# A nanobody against a Micromonosporaceae flavin reductase

The target is a flavin reductase from Micromonosporaceae, and the sequence used may be just one domain of it.

Target sequence: MTAHVPVRPSWACAACAEDWPCDVRRAELAAEPRTSVMVFLAGHFGEAVGDLPAVPVGELYRRFLGGSSTAPARDNAKPWRRR

Starting nanobody: QVQLVESGGGLVQAGGSLRLSCAASGRTDGLRSMGWFRQAQGKEREFVATIFLLGGRTYYTNSVKGRFTISRDDATNTVYLQMNSLKPEDTAIYYCAASYYARSSYYGREEYFYYWGQGTQVTVSS

Modelled complex:
Amino acid sequence: MTAHVPVRPSWACAACAEDWPCDVRRAELAAEPRTSVMVFLAGHFGEAVGDLPAVPVGELYRRFLGGSSTAPARDNAKPWRRR
Amino acid sequence: QVQLVESGGGLVQAGGSLRLSCAASGRTDGLRSMGWFRQAQGKEREFVATIFLLGGRTYYTNSVKGRFTISRDDATNTVYLQMNSLKPEDTAIYYCAASYYARSSYYGREEYFYYWGQGTQVTVSS
């Protein structure tokens, strides 16, 4: 069995190929103290910023540190329509 | 940073087929998924299909399963939607969209798609 760890530099999950942290890894981390999880993910966020220069930093922040419901910014949810 | 250009739309009789193409250009190396959405006149835009750019996993809305196939050309960042057995209810503007995200929990939620094409009209006559 393959662990749900990141494959660098893509940051895809080694086991499921989804964005790491994937849903499985997030469920595992939910069993850990929140402060420990935040420190762990902040370290990985820093690495991902370096590996993924084409991804806006705000999208990476939301991915790693944006909480359990990681929705994009609400003010531009439908970028094709007028405000 | 990323431009998406759709092509392949048009008028077709019910039961016919069309193939849509979406070419992505610009700074595409951060993209994780691409997909198709559609908007019929007077309705909200709805999810059609998504492909994850790593691994190639695909997702479809129920009304197109078995009829539509999304695929990509690994070499060119081009995504295709093969539409078979077309019905009048498939009539819509079809939009290509691209995302920095690829997770099974939100593959068809349009708020996760950062870039959008201009749209291509598909009209299916009865």

The site on the target combines helix residues, including Asp23, Arg26, Glu59, Arg62, Arg63 and Pro72, with loop residues, including Ala17, Glu18, Asp19 and the stretch from Pro53 to Pro56. Numbering is sequential along each chain, without an antibody scheme. All structures and outcomes here come from a prediction model, and real binding may differ.

Every edit is in the binder, whose binding loops are CDR1, CDR2 and CDR3. Each mutant is compared with the baseline, the best design up to that point.

## CDR3 and the target's charged residues

What happens on changing tyrosine 114 to asparagine in CDR3?

Prediction: The edit is advantageous and enters the baseline. Tyr114 rests against target Glu59, whereas Asn114 hydrogen-bonds to it, plausibly because a small amide suits the carboxylate. The binder also repositions, and its Ser104 gains a hydrogen bond to target Asp23.

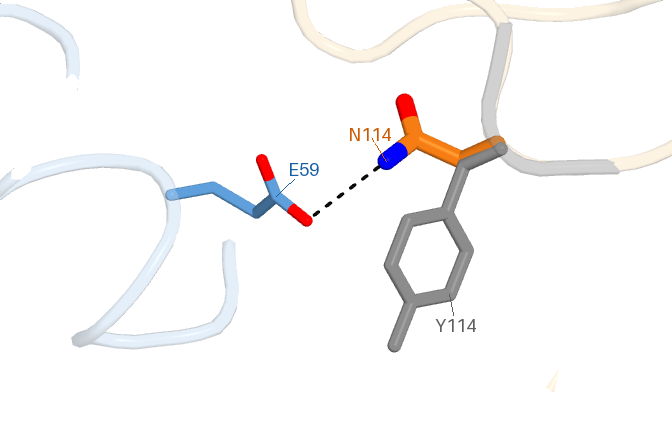
Tyrosine 114 to asparagine beside target Glu59, with the old side chain gray (overlaid on the new pose), the new one orange and the target blue. These views use one predicted model apiece and draw its polar contacts as dashes; the text counts only contacts that most of the models share.

What about tyrosine 101 to glutamate with serine 104 to threonine, both in CDR3?

Prediction: This mutant ranks worse. Glu101 forms a salt bridge with target Arg26 but gives up the tyrosine's hydrogen bonds to Glu59. Thr104 keeps the bonds to target Glu18 and loses the one to Asp23. The new charge pair apparently fails to offset these losses.

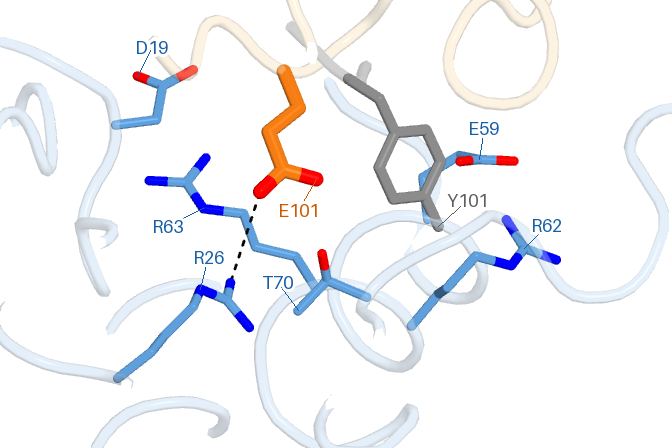
Tyrosine 101 to glutamate among target Asp19, Arg26, Glu59, Arg62 and Arg63.

## CDR1 and CDR2 alongside CDR3

How does glycine 30 to arginine in CDR1 fare with tyrosine 107 to histidine in CDR3?

Prediction: The pair is severely damaging, and the model cannot place the binder reliably. Gly30 only grazes target Ala54 and Val55, and Tyr107 has no consistent contact. Arginine may crowd the site or distort its loop, but the contacts do not settle the cause.

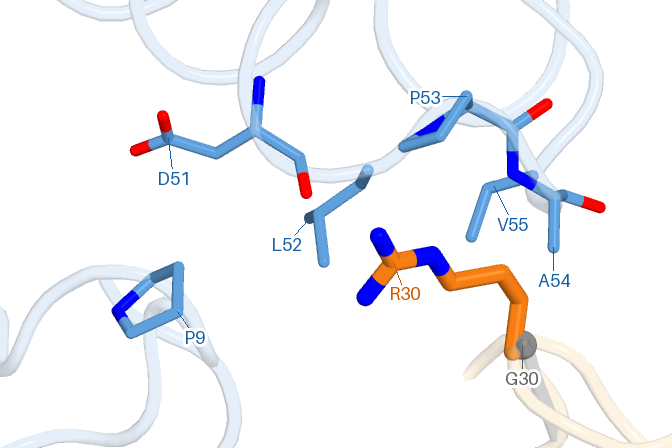
Glycine 30 to arginine, overlaid on the earlier pose near target Pro53, Ala54 and Val55.

What follows from aspartate 29 to asparagine in CDR1 plus serine 105 to asparagine in CDR3?

Prediction: The result is computed to be unfavorable. Binder position 29 brushes target Ala54 either way. Ser105 hydrogen-bonds to target Asp23 through both backbone and side chain, while Asn105 merely leans on it, which may account for the decline.

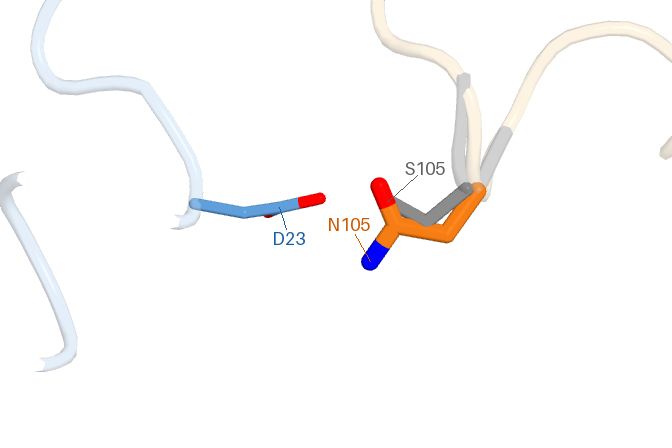
Serine 105 to asparagine beside target Asp23, with the old binder overlaid on the new pose.

And phenylalanine 52 to isoleucine in CDR2, with serine 105 to arginine?

Prediction: The mutant ranks far worse. Ile52 loses the phenylalanine's faint contact with target Glu18. Arg105 lies against target Asp23 without the serine's hydrogen bonds, and binder Ser104 also loses its bond there. Neither edit can be blamed alone.

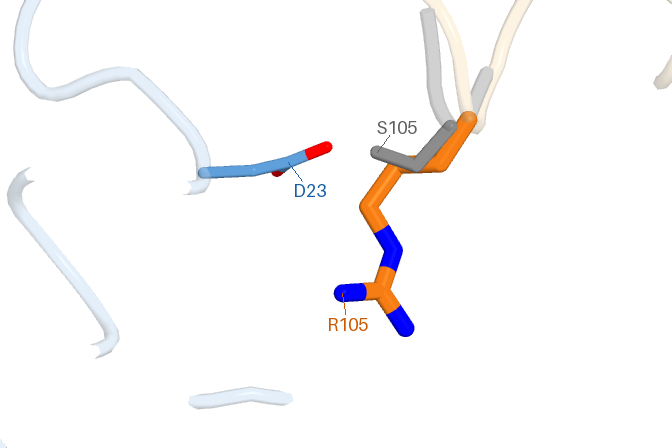
Serine 105 to arginine at target Asp23, with the old binder overlaid on the new pose.

What does tyrosine 101 to phenylalanine do together with serine 104 to proline?

Prediction: These edits are highly damaging. Lacking a hydroxyl, Phe101 leaves target Glu59 and sits against Arg62 and Arg63. Proline has neither a hydroxyl nor a backbone NH to donate, and Pro104 loses the serine's hydrogen bonds to target Glu18 and Asp23.

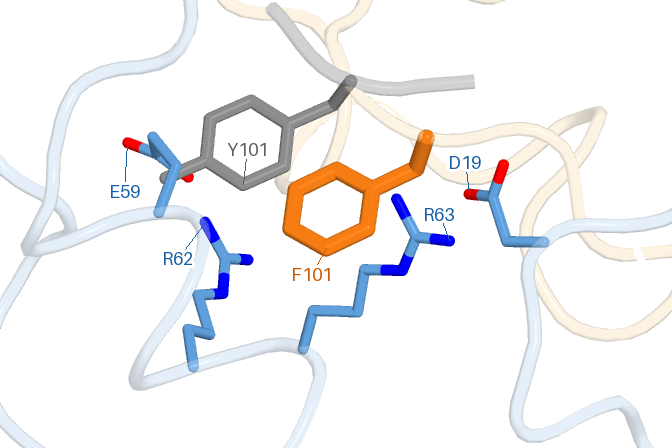
Tyrosine 101 to phenylalanine near target Asp19, Glu59, Arg62 and Arg63.

What if phenylalanine 52 to arginine accompanies tyrosine 101 to phenylalanine?

Prediction: The combination is strongly unfavorable. Arg52 turns a slight contact with target Glu18 into a salt bridge, but Phe101 again loses the bonds to Glu59. As the binder moves, its Arg103 parts from target Asp19 and its Ser104 from Asp23. An added salt bridge may count for little when CDR3 is disturbed.

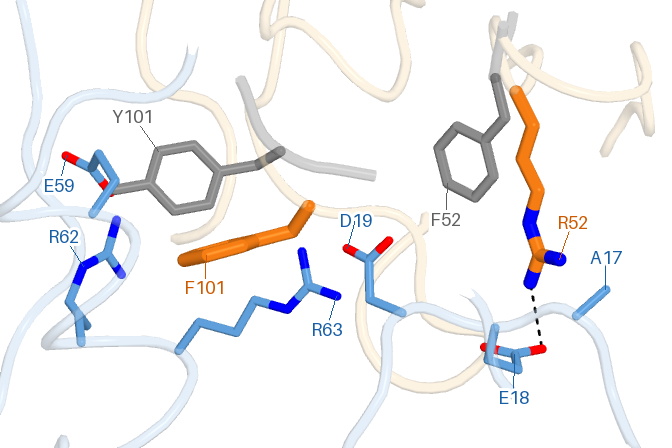
Phenylalanine 52 to arginine and tyrosine 101 to phenylalanine, with target Glu18, Glu59, Arg62 and Arg63.

## The middle of CDR3

How does tyrosine 101 to threonine combine with serine 105 to arginine?

Prediction: This mutant ranks better, and both edits join the baseline. Thr101 gives up target Glu59 and only skims Asp19, while Arg105 lies against Asp23 without the serine's hydrogen bonds. These contacts do not explain the gain, though they show that the bonds of Tyr101 and Ser105 are dispensable here. Arg105 also appears in the much poorer Ile52 mutant, so context seems to matter.

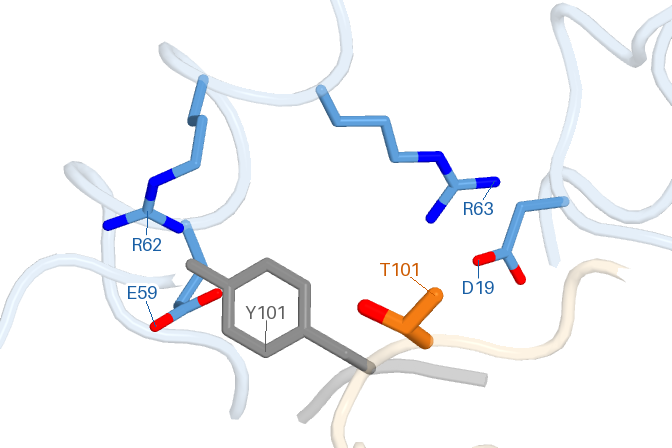
Tyrosine 101 to threonine near target Asp19, Glu59, Arg62 and Arg63.

What is the effect of arginine 105 to asparagine alone?

Prediction: The edit is damaging. Asn105 hydrogen-bonds to target Asp23, where arginine simply rests against it, but the positive charge is gone. In this baseline, charge complementarity is plausibly worth more than a neutral hydrogen bond.

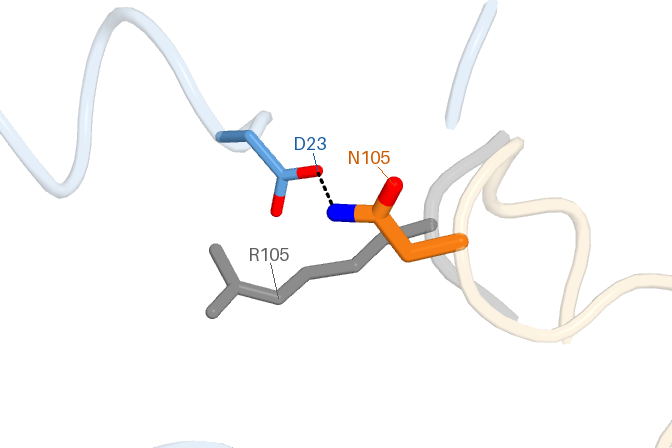
Arginine 105 to asparagine beside target Asp23.

## The CDR2 edge

What comes of leucine 54 to glycine with glycine 55 to serine?

Prediction: The pair is computed to be favorable and is carried forward. Binder Leu54 grazes target Ser10, Ala12 and Ala17, whereas Gly54 makes no lasting contact and Ser55 newly brushes Ala17. Less bulk or a changed turn may let the binder settle differently, but such faint contacts offer no firm explanation.

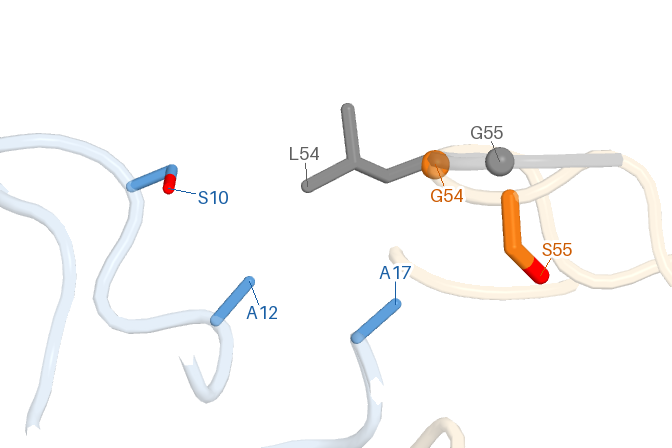
Leucine 54 to glycine and glycine 55 to serine near target Ser10, Ala12 and Ala17.

## CDR1 and CDR3 across the site

How does the binder take arginine 27 to histidine in CDR1 with alanine 102 to threonine in CDR3?

Prediction: It ranks far worse, with no trustworthy placement. In the baseline, Arg27 hydrogen-bonds to the backbone of target Pro53 and lies against Ala54, while the Ala102 backbone bonds to target Asp19. Histidine may lack the reach, or branched threonine may crowd that close approach.

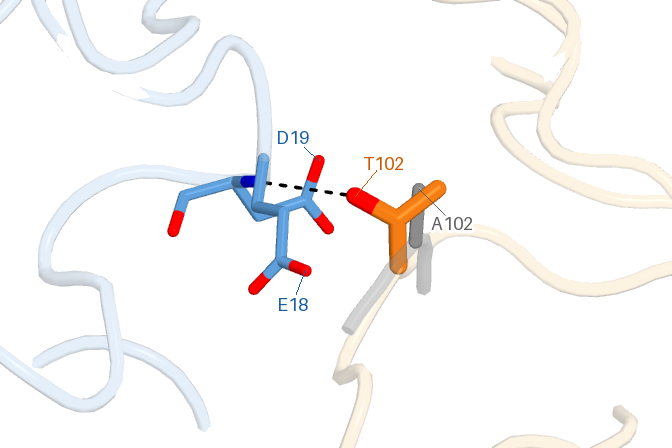
Alanine 102 to threonine beside target Glu18 and Asp19.

What about serine 104 to arginine and glutamate 111 to leucine, both in CDR3?

Prediction: The outcome is strongly unfavorable. Arg104 trades the serine's hydrogen bonds to target Glu18 for a salt bridge, and binder Arg103 loses contact with Asp19. Position 111 stays peripheral near target Pro72, with leucine also grazing Arg74. As with threonine and proline, the result suggests that serine fits position 104 well.

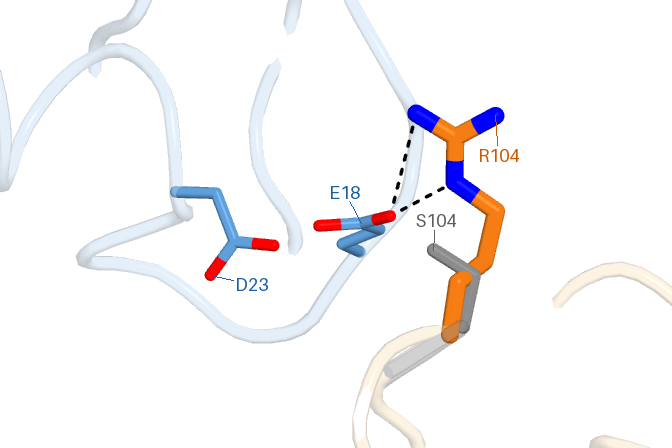
Serine 104 to arginine near target Glu18 and Asp23.

Where does arginine 32 to tyrosine in CDR1 lead, paired with threonine 101 to arginine?

Prediction: The edits are severely damaging and leave the binding geometry uncertain. Tyrosine cannot reproduce Arg32's salt bridge with target Asp19, and the bond to the Ala17 backbone is also at risk. Thr101 lightly contacts target Asp19 and Arg62, so an arginine there might be repelled by the latter.

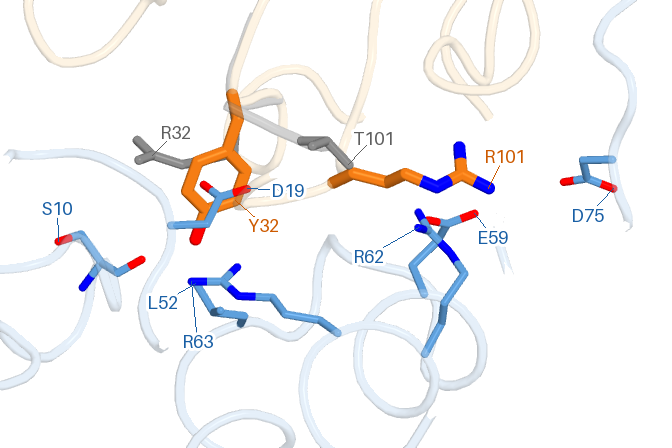
Arginine 32 to tyrosine and threonine 101 to arginine, overlaid on the earlier pose near target Asp19, Arg62 and Arg63.

What happens with aspartate 29 to phenylalanine and glutamate 111 to aspartate?

Prediction: This mutant ranks much worse. Phe29 makes fuller contact with target Ala54, but binder Arg27 loses its own, so the ring may displace a useful neighbor. Asp111, like the glutamate, only brushes target Pro72.

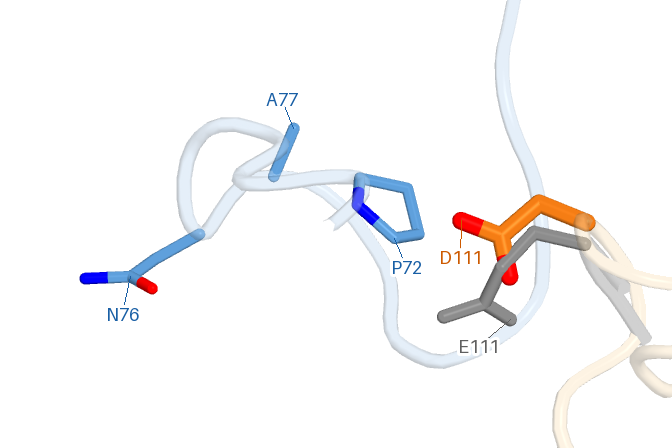
Glutamate 111 to aspartate near target Pro72, Asn76 and Ala77.

And glutamate 111 to aspartate with asparagine 114 to tyrosine?

Prediction: The pair is computed to be unfavorable. Asp111 sits closer against target Pro72, and Tyr114 lies along Pro56 and Glu59 without the asparagine's hydrogen bond. This agrees with the earlier single edit at 114, where that bond appears preferable to aromatic packing.

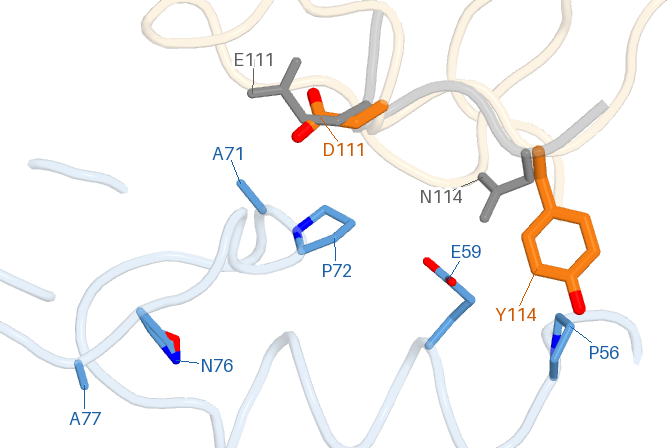
Glutamate 111 to aspartate and asparagine 114 to tyrosine, with target Pro56, Glu59 and Pro72.

How do tyrosine 100 to glutamate and alanine 102 to serine fare in CDR3?

Prediction: They are highly damaging, and no dependable complex emerges. Tyr100 covers target Val55, Pro56 and Glu59, so glutamate would remove a ring from a largely nonpolar patch and bring like charges together. Ser102 might also disturb the alanine's backbone bonds to target Asp19.

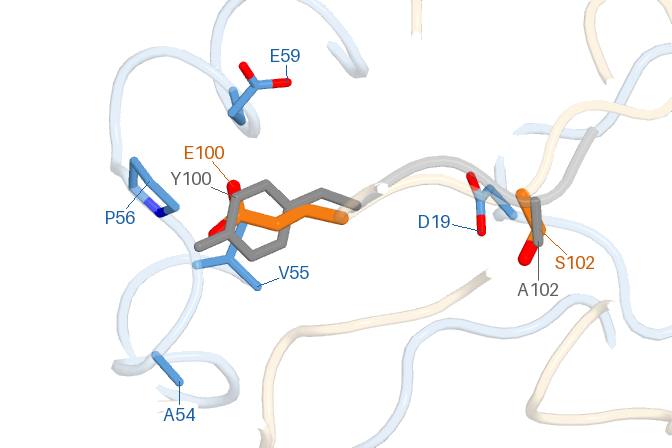
Tyrosine 100 to glutamate and alanine 102 to serine, overlaid on the earlier pose near target Asp19, Val55, Pro56 and Glu59.

## The whole interface

The best design carries Gly54, Ser55, Thr101, Arg105 and Asn114. It ranks far better than the start, and its interface is predicted with confidence.

Final nanobody: QVQLVESGGGLVQAGGSLRLSCAASGRTDGLRSMGWFRQAQGKEREFVATIFLGSGRTYYTNSVKGRFTISRDDATNTVYLQMNSLKPEDTAIYYCAASYTARSRYYGREEYFNYWGQGTQVTVSS

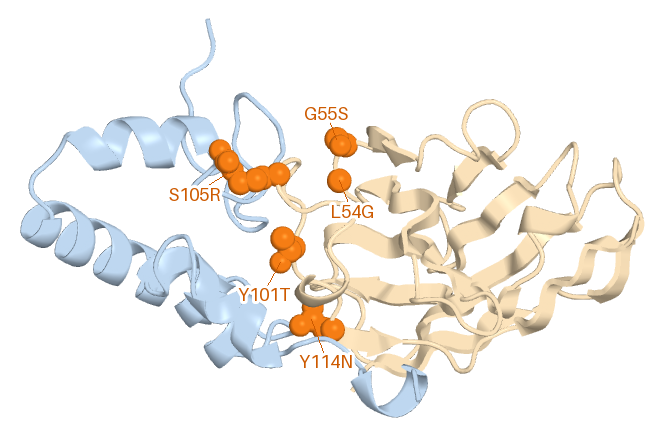
The final complex, with the target pale blue, the binder pale orange and the side chains that differ from the start as orange spheres.

The predictions favor meeting the target's acidic residues with well-placed charges and compact hydrogen-bond donors. In the final model, binder Arg32 pairs with target Asp19, and Arg103 and Arg105 both pair with Asp23. Binder Ala102 bonds to Asp19 through its backbone, Ser104 bonds to Glu18, and Asn114 to Glu59. Along the margins, binder Tyr100 covers target Val55 and Pro56, Tyr112 meets Pro72, and Arg27 reaches Pro53 and Ala54. Small residues at binder positions 54, 55 and 101 fit this arrangement.

The predictions discourage replacing Ala102 or Ser104, adding bulk at 29 or 30, acid at 100, and charge at 101, although these lessons all come from paired edits. They also caution against chasing salt bridges at the expense of CDR3's existing contacts.